# Reshaping a minibinder for a Streptomyces DUF305 protein

The starting design is an 88-residue helical minibinder that lays its first two helices against a DUF305 domain-containing protein from Streptomyces. Every structure and every effect on binding described here comes from computational prediction, and none from a laboratory test.

Target sequence: DADALAGALMPGMATDAQLDELRRASGRKAEVLYLKLMTEHHRGGVHMAQGCVERCSVEVERNLAQGMVDAQESEILLMADMHRKRGATA

Starting binder: MTKEEKEAVKKEIEYSVIDILMKRKMGLPINIKMIIQSLKMMEVFYGVSYETIKRLVKELEKEYPGNIREALEELEEIVEKLIEEEEQ

Co-folded model of the target and the binder:
Amino acid sequence: DADALAGALMPGMATDAQLDELRRASGRKAEVLYLKLMTEHHRGGVHMAQGCVERCSVEVERNLAQGMVDAQESEILLMADMHRKRGATA
Amino acid sequence: MTKEEKEAVKKEIEYSVIDILMKRKMGLPINIKMIIQSLKMMEVFYGVSYETIKRLVKELEKEYPGNIREALEELEEIVEKLIEEEEQ
């Protein structure tokens, strides 16, 4: 219940249970879980930053948000590649 | 700052810590520029000052031992530099 509620309030945010699982995991399992959770977080961050690119009234803030979109999308691509190489479908 | 906003900022701090720890374990470089961008966007999205973020980081340092605390201290140093830059 807490996991579902947390996900509904903050798109892309891991639940407390998911973070606890990551903290206790080791090796390849920890790497895969980290890549999954961080990718989801970056997607949420892109969504929020995109909103600021479109609606923030201060140009400096829009430029920062655009930089965030670019950086986070690049990280998502890198993490997807690392995830794939680790057999994440497994 | 609302209670929900405070929790969101604390979660963002935790993500930064997880990112630092996992990248260190995996032998990957830590993306300091992205961490700085994230801190700046917390200010934009939630209206929180870097001073407030620093206080929240210090609160978390008291809750966590070991390598988690060390990563939080590293994040605190980054926030401190942002505060210094604003003061200049």
């Amino acid at each position: 219940d807490a996991d579902a509620l947390a996900g509904a309030l903050m798109p892309g945010m891991a639940t407390d249970a998911q973070l606890d699982e990551l903290r206790r995991a080791s090796g390849r399992k920890a790497e895969v879980l980290y890549l999954k959770l961080m990718t989801e977080h970056h997607r949420g961050g892109v969504h929020m930053a995109q909103g600021c690119v479109e609606r923030c009234s201060v140009e400096v803030e829009r430029n920062l948000a655009q930089g965030m979109v670019d950086a986070q999308e690049s990280e998502i691509l890198l993490m997807a590649d690392m995830h794939r190489k680790r057999g994440a479908t497994a | 700052m609302t209670k929900e906003e405070k929790e969101a900022v604390k979660k963002e701090i935790e993500y930064s810590v997880i990112d630092i720890l996992m990248k260190r374990k995996m032998g990957l470089p830590i993306n300091i520029k992205m961490i700085i961008q994230s801190l700046k966007m917390m200010e934009v999205f939630y209206g929180v000052s870097y001073e407030t973020i620093k206080r929240l980081v210090k609160e978390l340092e008291k809750e966590y031992p070991g390598n988690i605390r060390e990563a939080l201290e590293e994040l605190e140093e980054i926030v401190e530099k942002l505060i210094e830059e604003e003061e200049q």

The binder's first helix runs past the target's Met13, Tyr34, Met38 and His41, with salt bridges from binder Lys11 to target Asp16 and binder Lys23 to target Glu75. Its second helix covers a largely hydrophobic patch around target Met48, Leu64 and Met68. Each variant alters the baseline, the best design so far, and all substitutions are in the binder.

## Variant 1

Judged against the starting baseline, Met22→Glu, Ser38→Arg and Phe45→Tyr confer essentially no change in predicted binding. In the first helix, Glu22 keeps methionine's contact with target Tyr34 but loses Ala30 and Glu31. In the second, Arg38 hydrogen-bonds to target His41 and Gln72, while Tyr45 keeps target Met48 and loses Cys52. New polar bonds may offset lost packing. The baseline stands.

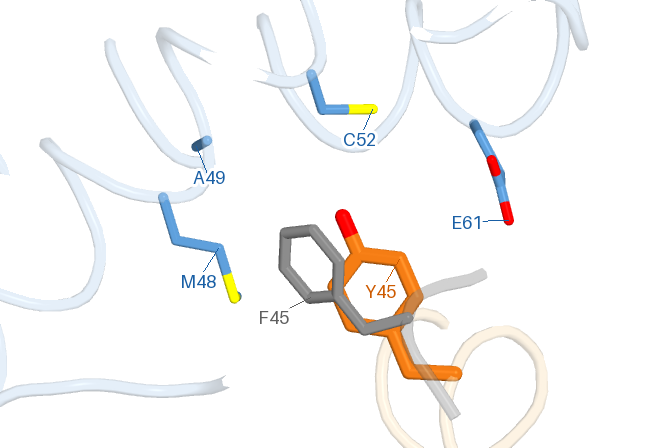
Phe45→Tyr near target Met48 and Cys52, with the old side chain in gray, the new one in orange and target residues in blue. The close-ups each come from a single predicted structure, whose polar contacts are dashed; the text follows the consensus of the predictions, so the two can differ.

## Variant 2

Tyr15→Trp, Met26→Leu and Met41→Gln versus the baseline: a large predicted advantage to the baseline. The variant has no reliable placement on the target. In the baseline, Tyr15 rests against target Met13, Met38 and His41, Met26 against Glu31 and Tyr34, and Met41 against Leu64, Ala65 and Met68. Added bulk, branching or polarity could each disturb this packing.

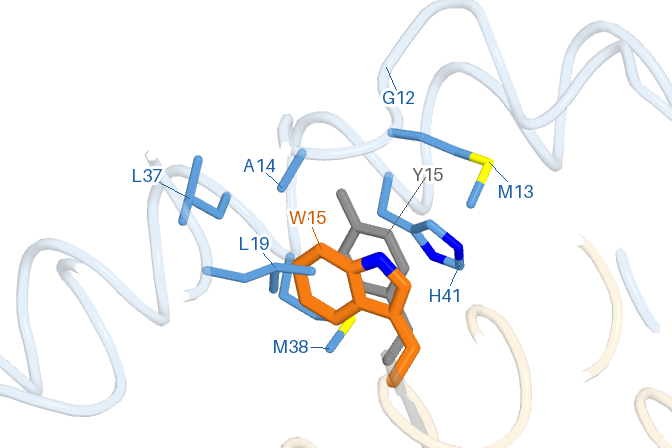
Tyr15→Trp among target Met13, Met38 and His41.

## Variant 3

When it comes to Glu12→Gly, Ile18→Thr and Tyr46→Lys, predicted binding gets much worse, and no dependable complex emerges. Glu12 had hydrogen-bonded to target His41, Ile18 had leaned on target Leu22, and Tyr46 had grazed target Met10. Glycine and threonine are poor helix formers, so the first helix might suffer along with its contacts, though no substitution can be singled out.

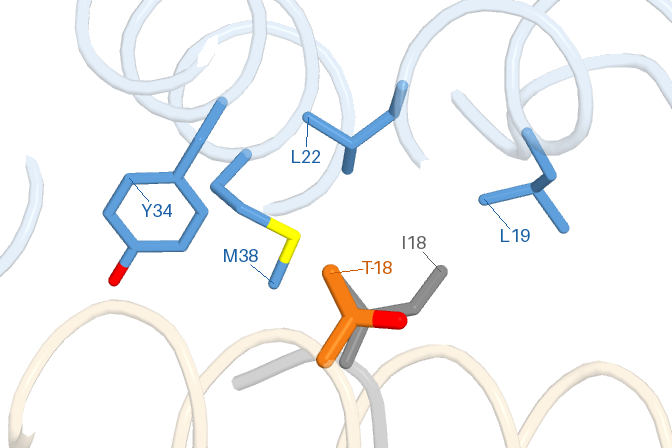
Ile18→Thr beside target Leu19, Leu22 and Tyr34.

## Variant 4

Tyr15→Phe, Met22→Glu and Val44→Ile render the binder far less potent in the prediction. Its position on the target becomes uncertain. Phenylalanine cannot make Tyr15's hydrogen bond to the target's Ala14 backbone, and isoleucine enlarges a second-helix residue next to target Glu61. Glu22 was tolerated in variant 1, but with different partners, so the cause remains open.

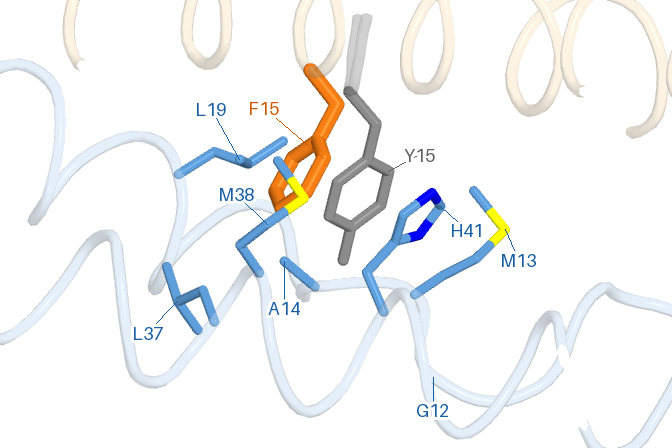
Tyr15→Phe near target Ala14, Met38 and His41.

## Variant 5

Of the baseline and the Tyr15→Met variant, the better predicted binder is the variant. Methionine gives up contact with target Met13 and the hydrogen bond to Ala14, but nestles against Ala14, Met38 and His41. Nearby, binder Lys11 now bonds to that Ala14 backbone, and binder Asp19 reaches target Met38. A slim, flexible side chain probably lets the first helix settle more comfortably than a rigid ring does. Met15 joins the baseline.

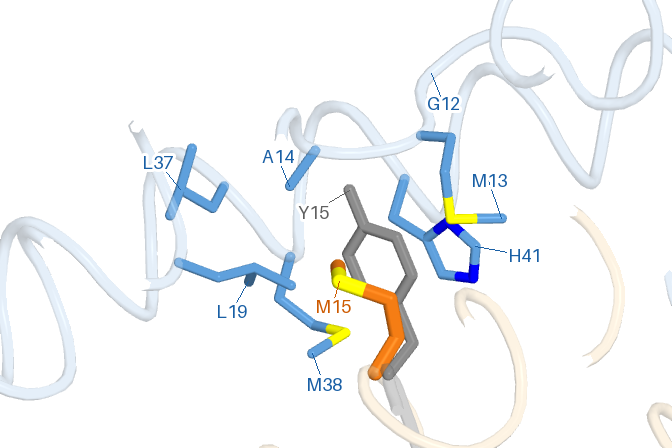
Tyr15→Met among target Ala14, Met38 and His41.

## Variant 6

Against the new baseline, Met26→Ile confers sharply diminished predicted binding. Near the end of the first helix, isoleucine still touches target Glu31 and Tyr34, so its own contacts do not explain the drop. Farther along, binder Asn31 loses its hydrogen bond to target Glu75, and binder Met34 leaves target His42. Branching close to the backbone may nudge the neighbouring loop out of place.

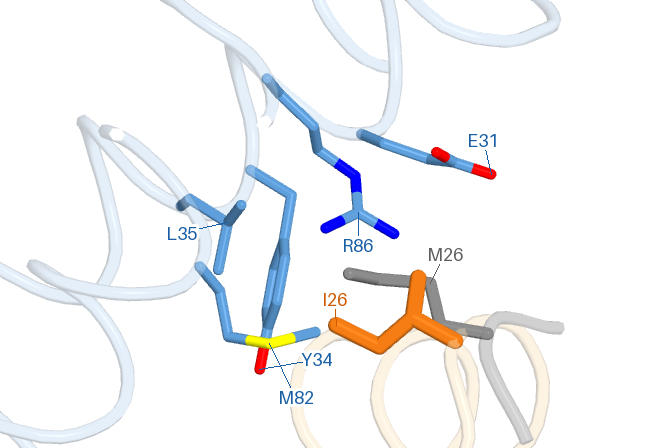
Met26→Ile beside target Glu31, Tyr34 and Leu35.

## Variant 7

Met22→Phe, Lys23→Arg and Glu61→Lys versus the baseline: the baseline is predicted to win by a wide margin. No trustworthy bound structure appears. The first two substitutions alter neighbours that had packed on target Tyr34 and formed the salt bridge with target Glu75, respectively. The third reverses a charge in the binder's third helix, which has no steady hold on the target at that position. Their effects cannot be separated.

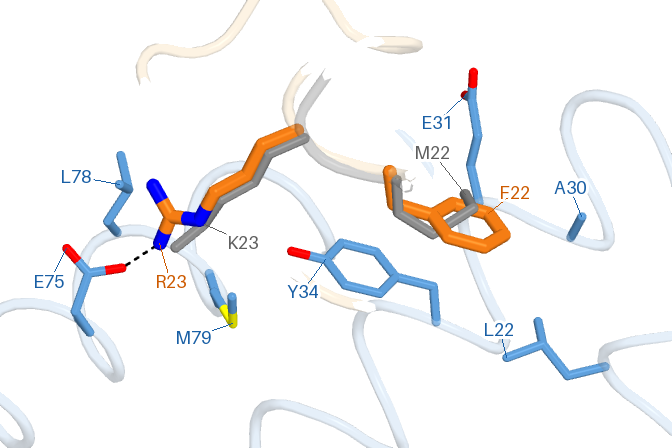
Met22→Phe and Lys23→Arg near target Tyr34 and Glu75.

## Variant 8

With Ser38→Leu and Tyr46→Pro, predicted binding gets far worse. Leu38 packs against target Met68, which serine only brushed. Pro46, however, loses the contact with target Met10 and the hydrogen bond to the Leu9 backbone that Tyr46 makes in this baseline. Binder Met34 and Phe45 also shed contacts. Proline distorting the second helix is a plausible cause, though untested alone.

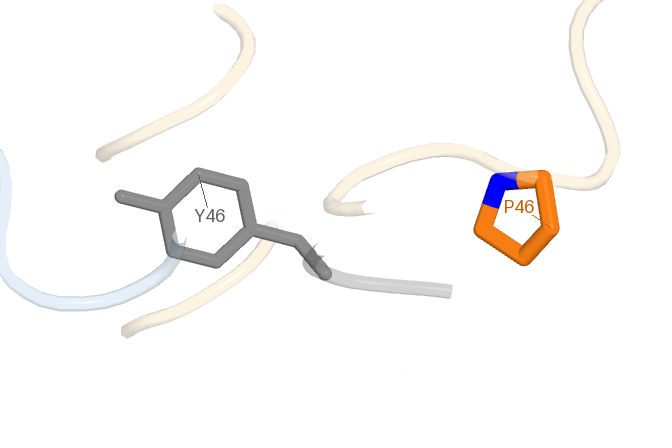
Tyr46→Pro, with the old binder laid onto the new pose and no target residue near enough to draw.

## Variant 9

Lys11→Arg and Gln37→Ile leave the binder about as potent as before in the prediction. Arginine reproduces lysine's contacts, including the salt bridge with target Asp16, as suits another long, positive side chain. In the second helix, Ile37 extends glutamine's contact with target Leu64 to Gly67 and Met68. That wider footprint brings no clear net benefit, and the baseline stays.

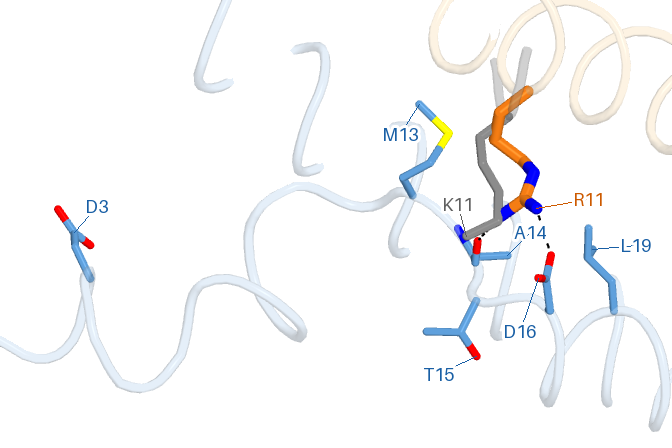
Lys11→Arg near target Met13, Ala14 and Asp16.

## Variant 10

Between the baseline and a variant with Met15→Tyr, Arg24→Lys and Arg69→Lys, the better predicted binder is the baseline. Tyrosine recovers target Met13 and its hydrogen bond to Ala14. Positions 24 and 69, in the first and fourth helices, make no lasting target contact before or after. The result is consistent with variant 5, where methionine outdid tyrosine without that bond.

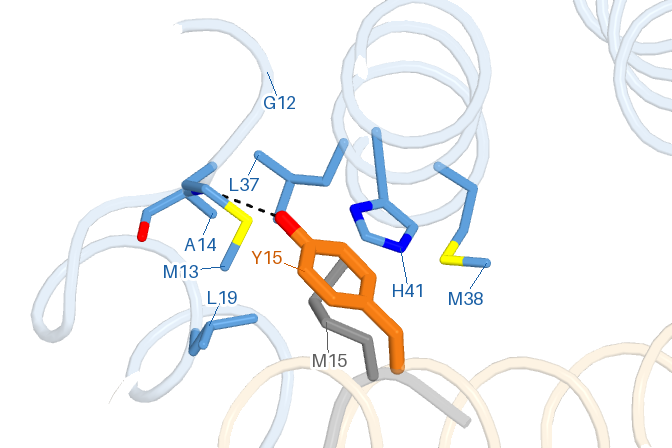
Met15→Tyr among target Met13, Ala14 and His41.

## Variant 11

Relative to the baseline, Asp19→Phe, Phe45→His and Tyr64→Phe confer much weaker predicted binding. In the first helix, Phe19 packs against target Tyr34, Met38 and His41 but forfeits aspartate's hydrogen bond to Tyr34, while binder Met15 loses Met38. His45 still meets target Met48, and loop residue 64 still only skims target Arg23. Crowding at 19 is one possible explanation, and a more polar ring at 45 is another.

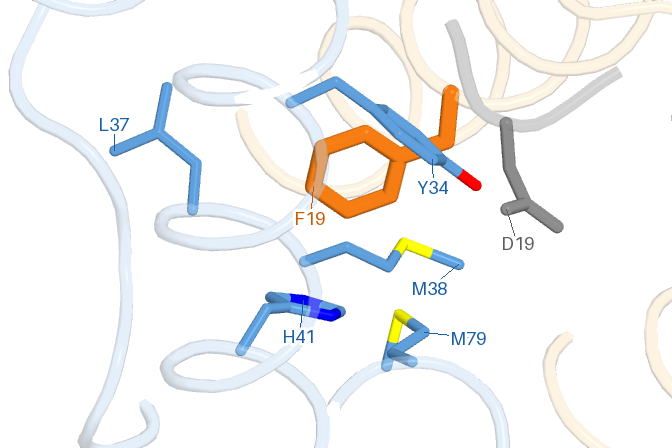
Asp19→Phe beside target Tyr34, Met38 and His41.

## Variant 12

Lys11→Tyr and Met41→Lys versus the baseline: roughly a tie in predicted binding. Tyr11 loses the salt bridge with target Asp16, keeps the bond to Ala14 and reaches His41. Lys41 retains only Met68 from methionine's hydrophobic patch, while binder Gln37 gains a hydrogen bond to the target's Gly67 backbone. Gains may mask losses, but neither original residue looks indispensable. The baseline is kept.

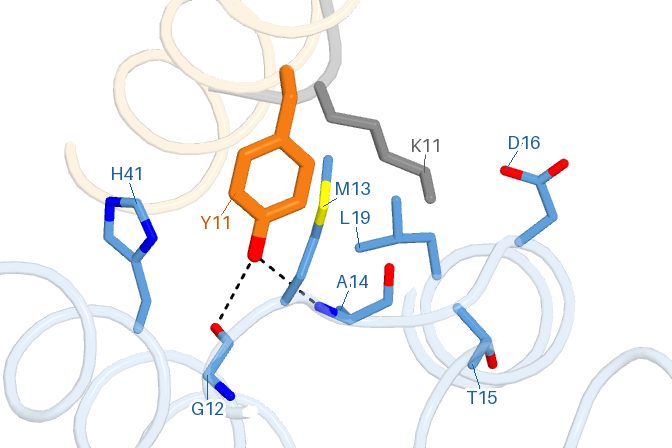
Lys11→Tyr near target Met13, Asp16 and His41.

## Variant 13

As for Asn31→Tyr, predicted binding gets worse. From the loop between the first two helices, asparagine hydrogen-bonds to target Glu75, whereas tyrosine finds no steady partner. A short amide seems better placed to meet that carboxylate than a hydroxyl at the tip of a large ring.

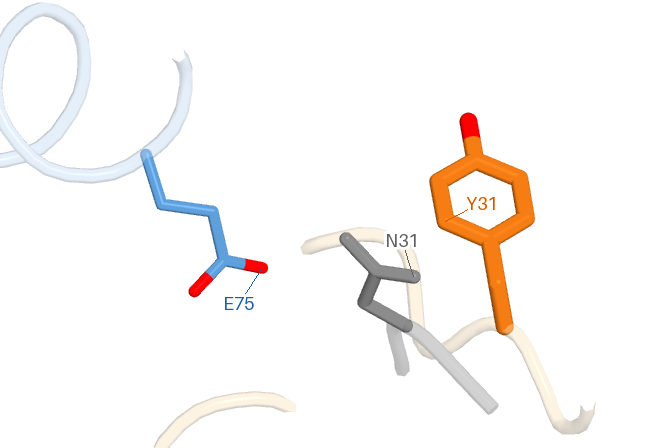
Asn31→Tyr near target Glu75.

## Variant 14

Leu21→Tyr, Met22→Phe and Leu28→Ala render the binder more potent in the prediction. Phe22 keeps target Ala30, Glu31 and Tyr34 and adds Leu22. Ala28 still touches target Met82 from the loop, and binder Met26 now reaches Met82 and Arg86. Position 21 stays out of steady contact. The ring may fill its site better while the smaller loop residue makes room, but credit belongs to the set, especially as Phe22 also appeared in variant 7. All three enter the baseline.

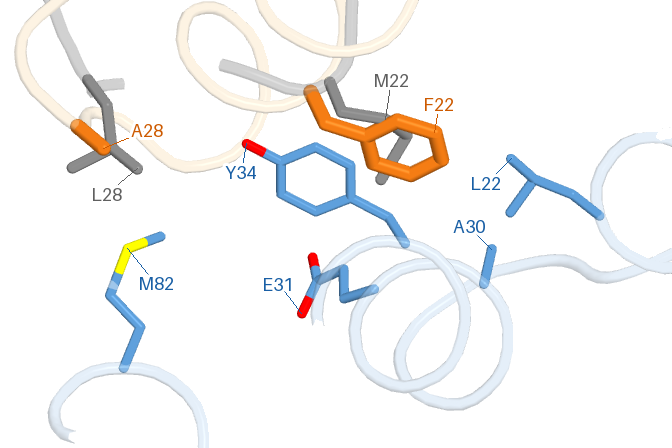
Met22→Phe and Leu28→Ala near target Leu22, Tyr34 and Met82.

## Variant 15

Of the updated baseline and the variant with Glu43→Arg and Tyr64→Leu, the better predicted binder is the variant. Position 43, in the second helix, has no steady target contact either way. Leu64 gives up the hydrogen bond that Tyr64 makes to target Arg23 in this baseline, and binder Glu14 forms a salt bridge with that arginine. Exchanging a neutral partner for a charged one may help, although the substitutions were not tested separately. Both carry forward.

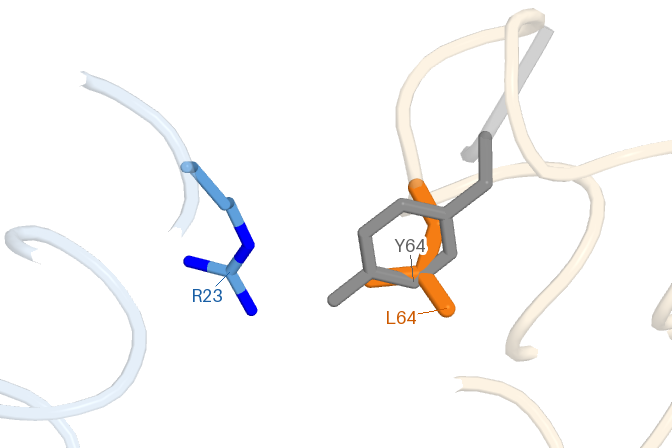
Tyr64→Leu near target Arg23.

## Variant 16

Judged against that baseline, Asp19→Trp confers greatly diminished predicted binding. Tryptophan keeps target Met38, hydrogen-bonds to His42 and Glu75, and removes a negative charge close to Glu75. Yet the hydrogen bond to target Tyr34 disappears, as it did with Phe19. A small polar residue that engages Tyr34 appears to matter more here than the contacts a bulky ring can add.

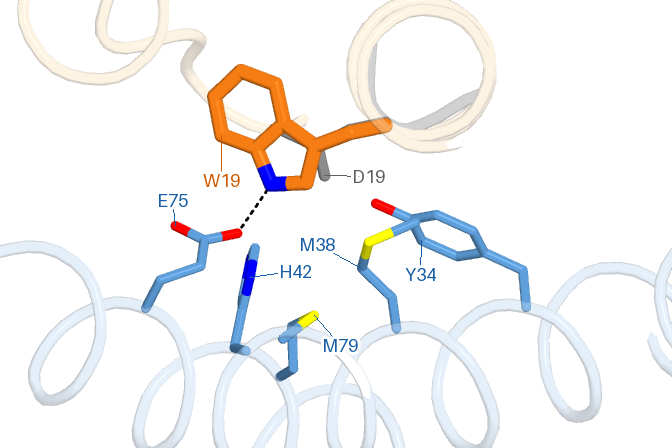
Asp19→Trp among target Tyr34, Met38, His42 and Glu75.

## The final design

The best design is variant 15, predicted to bind far better than the start, with a confidently modelled interface. It carries Tyr15→Met, Leu21→Tyr, Met22→Phe, Leu28→Ala, Glu43→Arg and Tyr64→Leu.

Final binder: MTKEEKEAVKKEIEMSVIDIYFKRKMGAPINIKMIIQSLKMMRVFYGVSYETIKRLVKELEKELPGNIREALEELEEIVEKLIEEEEQ

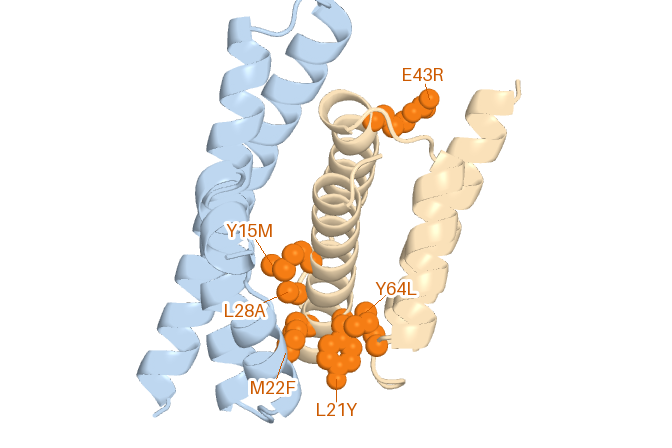
The whole final complex, with the target in pale blue, the binder in pale orange and side chains that differ from the start as orange spheres.

## What this target wants

The clearest preferences in the predictions lie along the binder's first helix. They favor flexible methionine at 15 against target Met38 and His41, small polar aspartate at 19 bonded to target Tyr34, and unbranched methionine at 26. Phenylalanine at 22 suits the surface around target Tyr34, at least alongside Tyr21 and Ala28.

Around that core, the best model pairs binder Lys11, Glu14 and Lys23 with target Asp16, Arg23 and Glu75, though position 11 accepts alternatives. Binder Met34 lies against target His42 and Glu75, while Met41 and Phe45 cover the patch around target Met48, Leu64 and Met68, with some latitude. Asparagine is favored over tyrosine at 31, although its bond to Glu75 is absent from the final model.

The predictions argue against bulky rings at 19 and isoleucine at 26, and more tentatively against rings at 15 and helix-breaking residues at 12 or 46. Throughout, they favor side chains that fit without disturbing their neighbours over those that merely touch more of the target.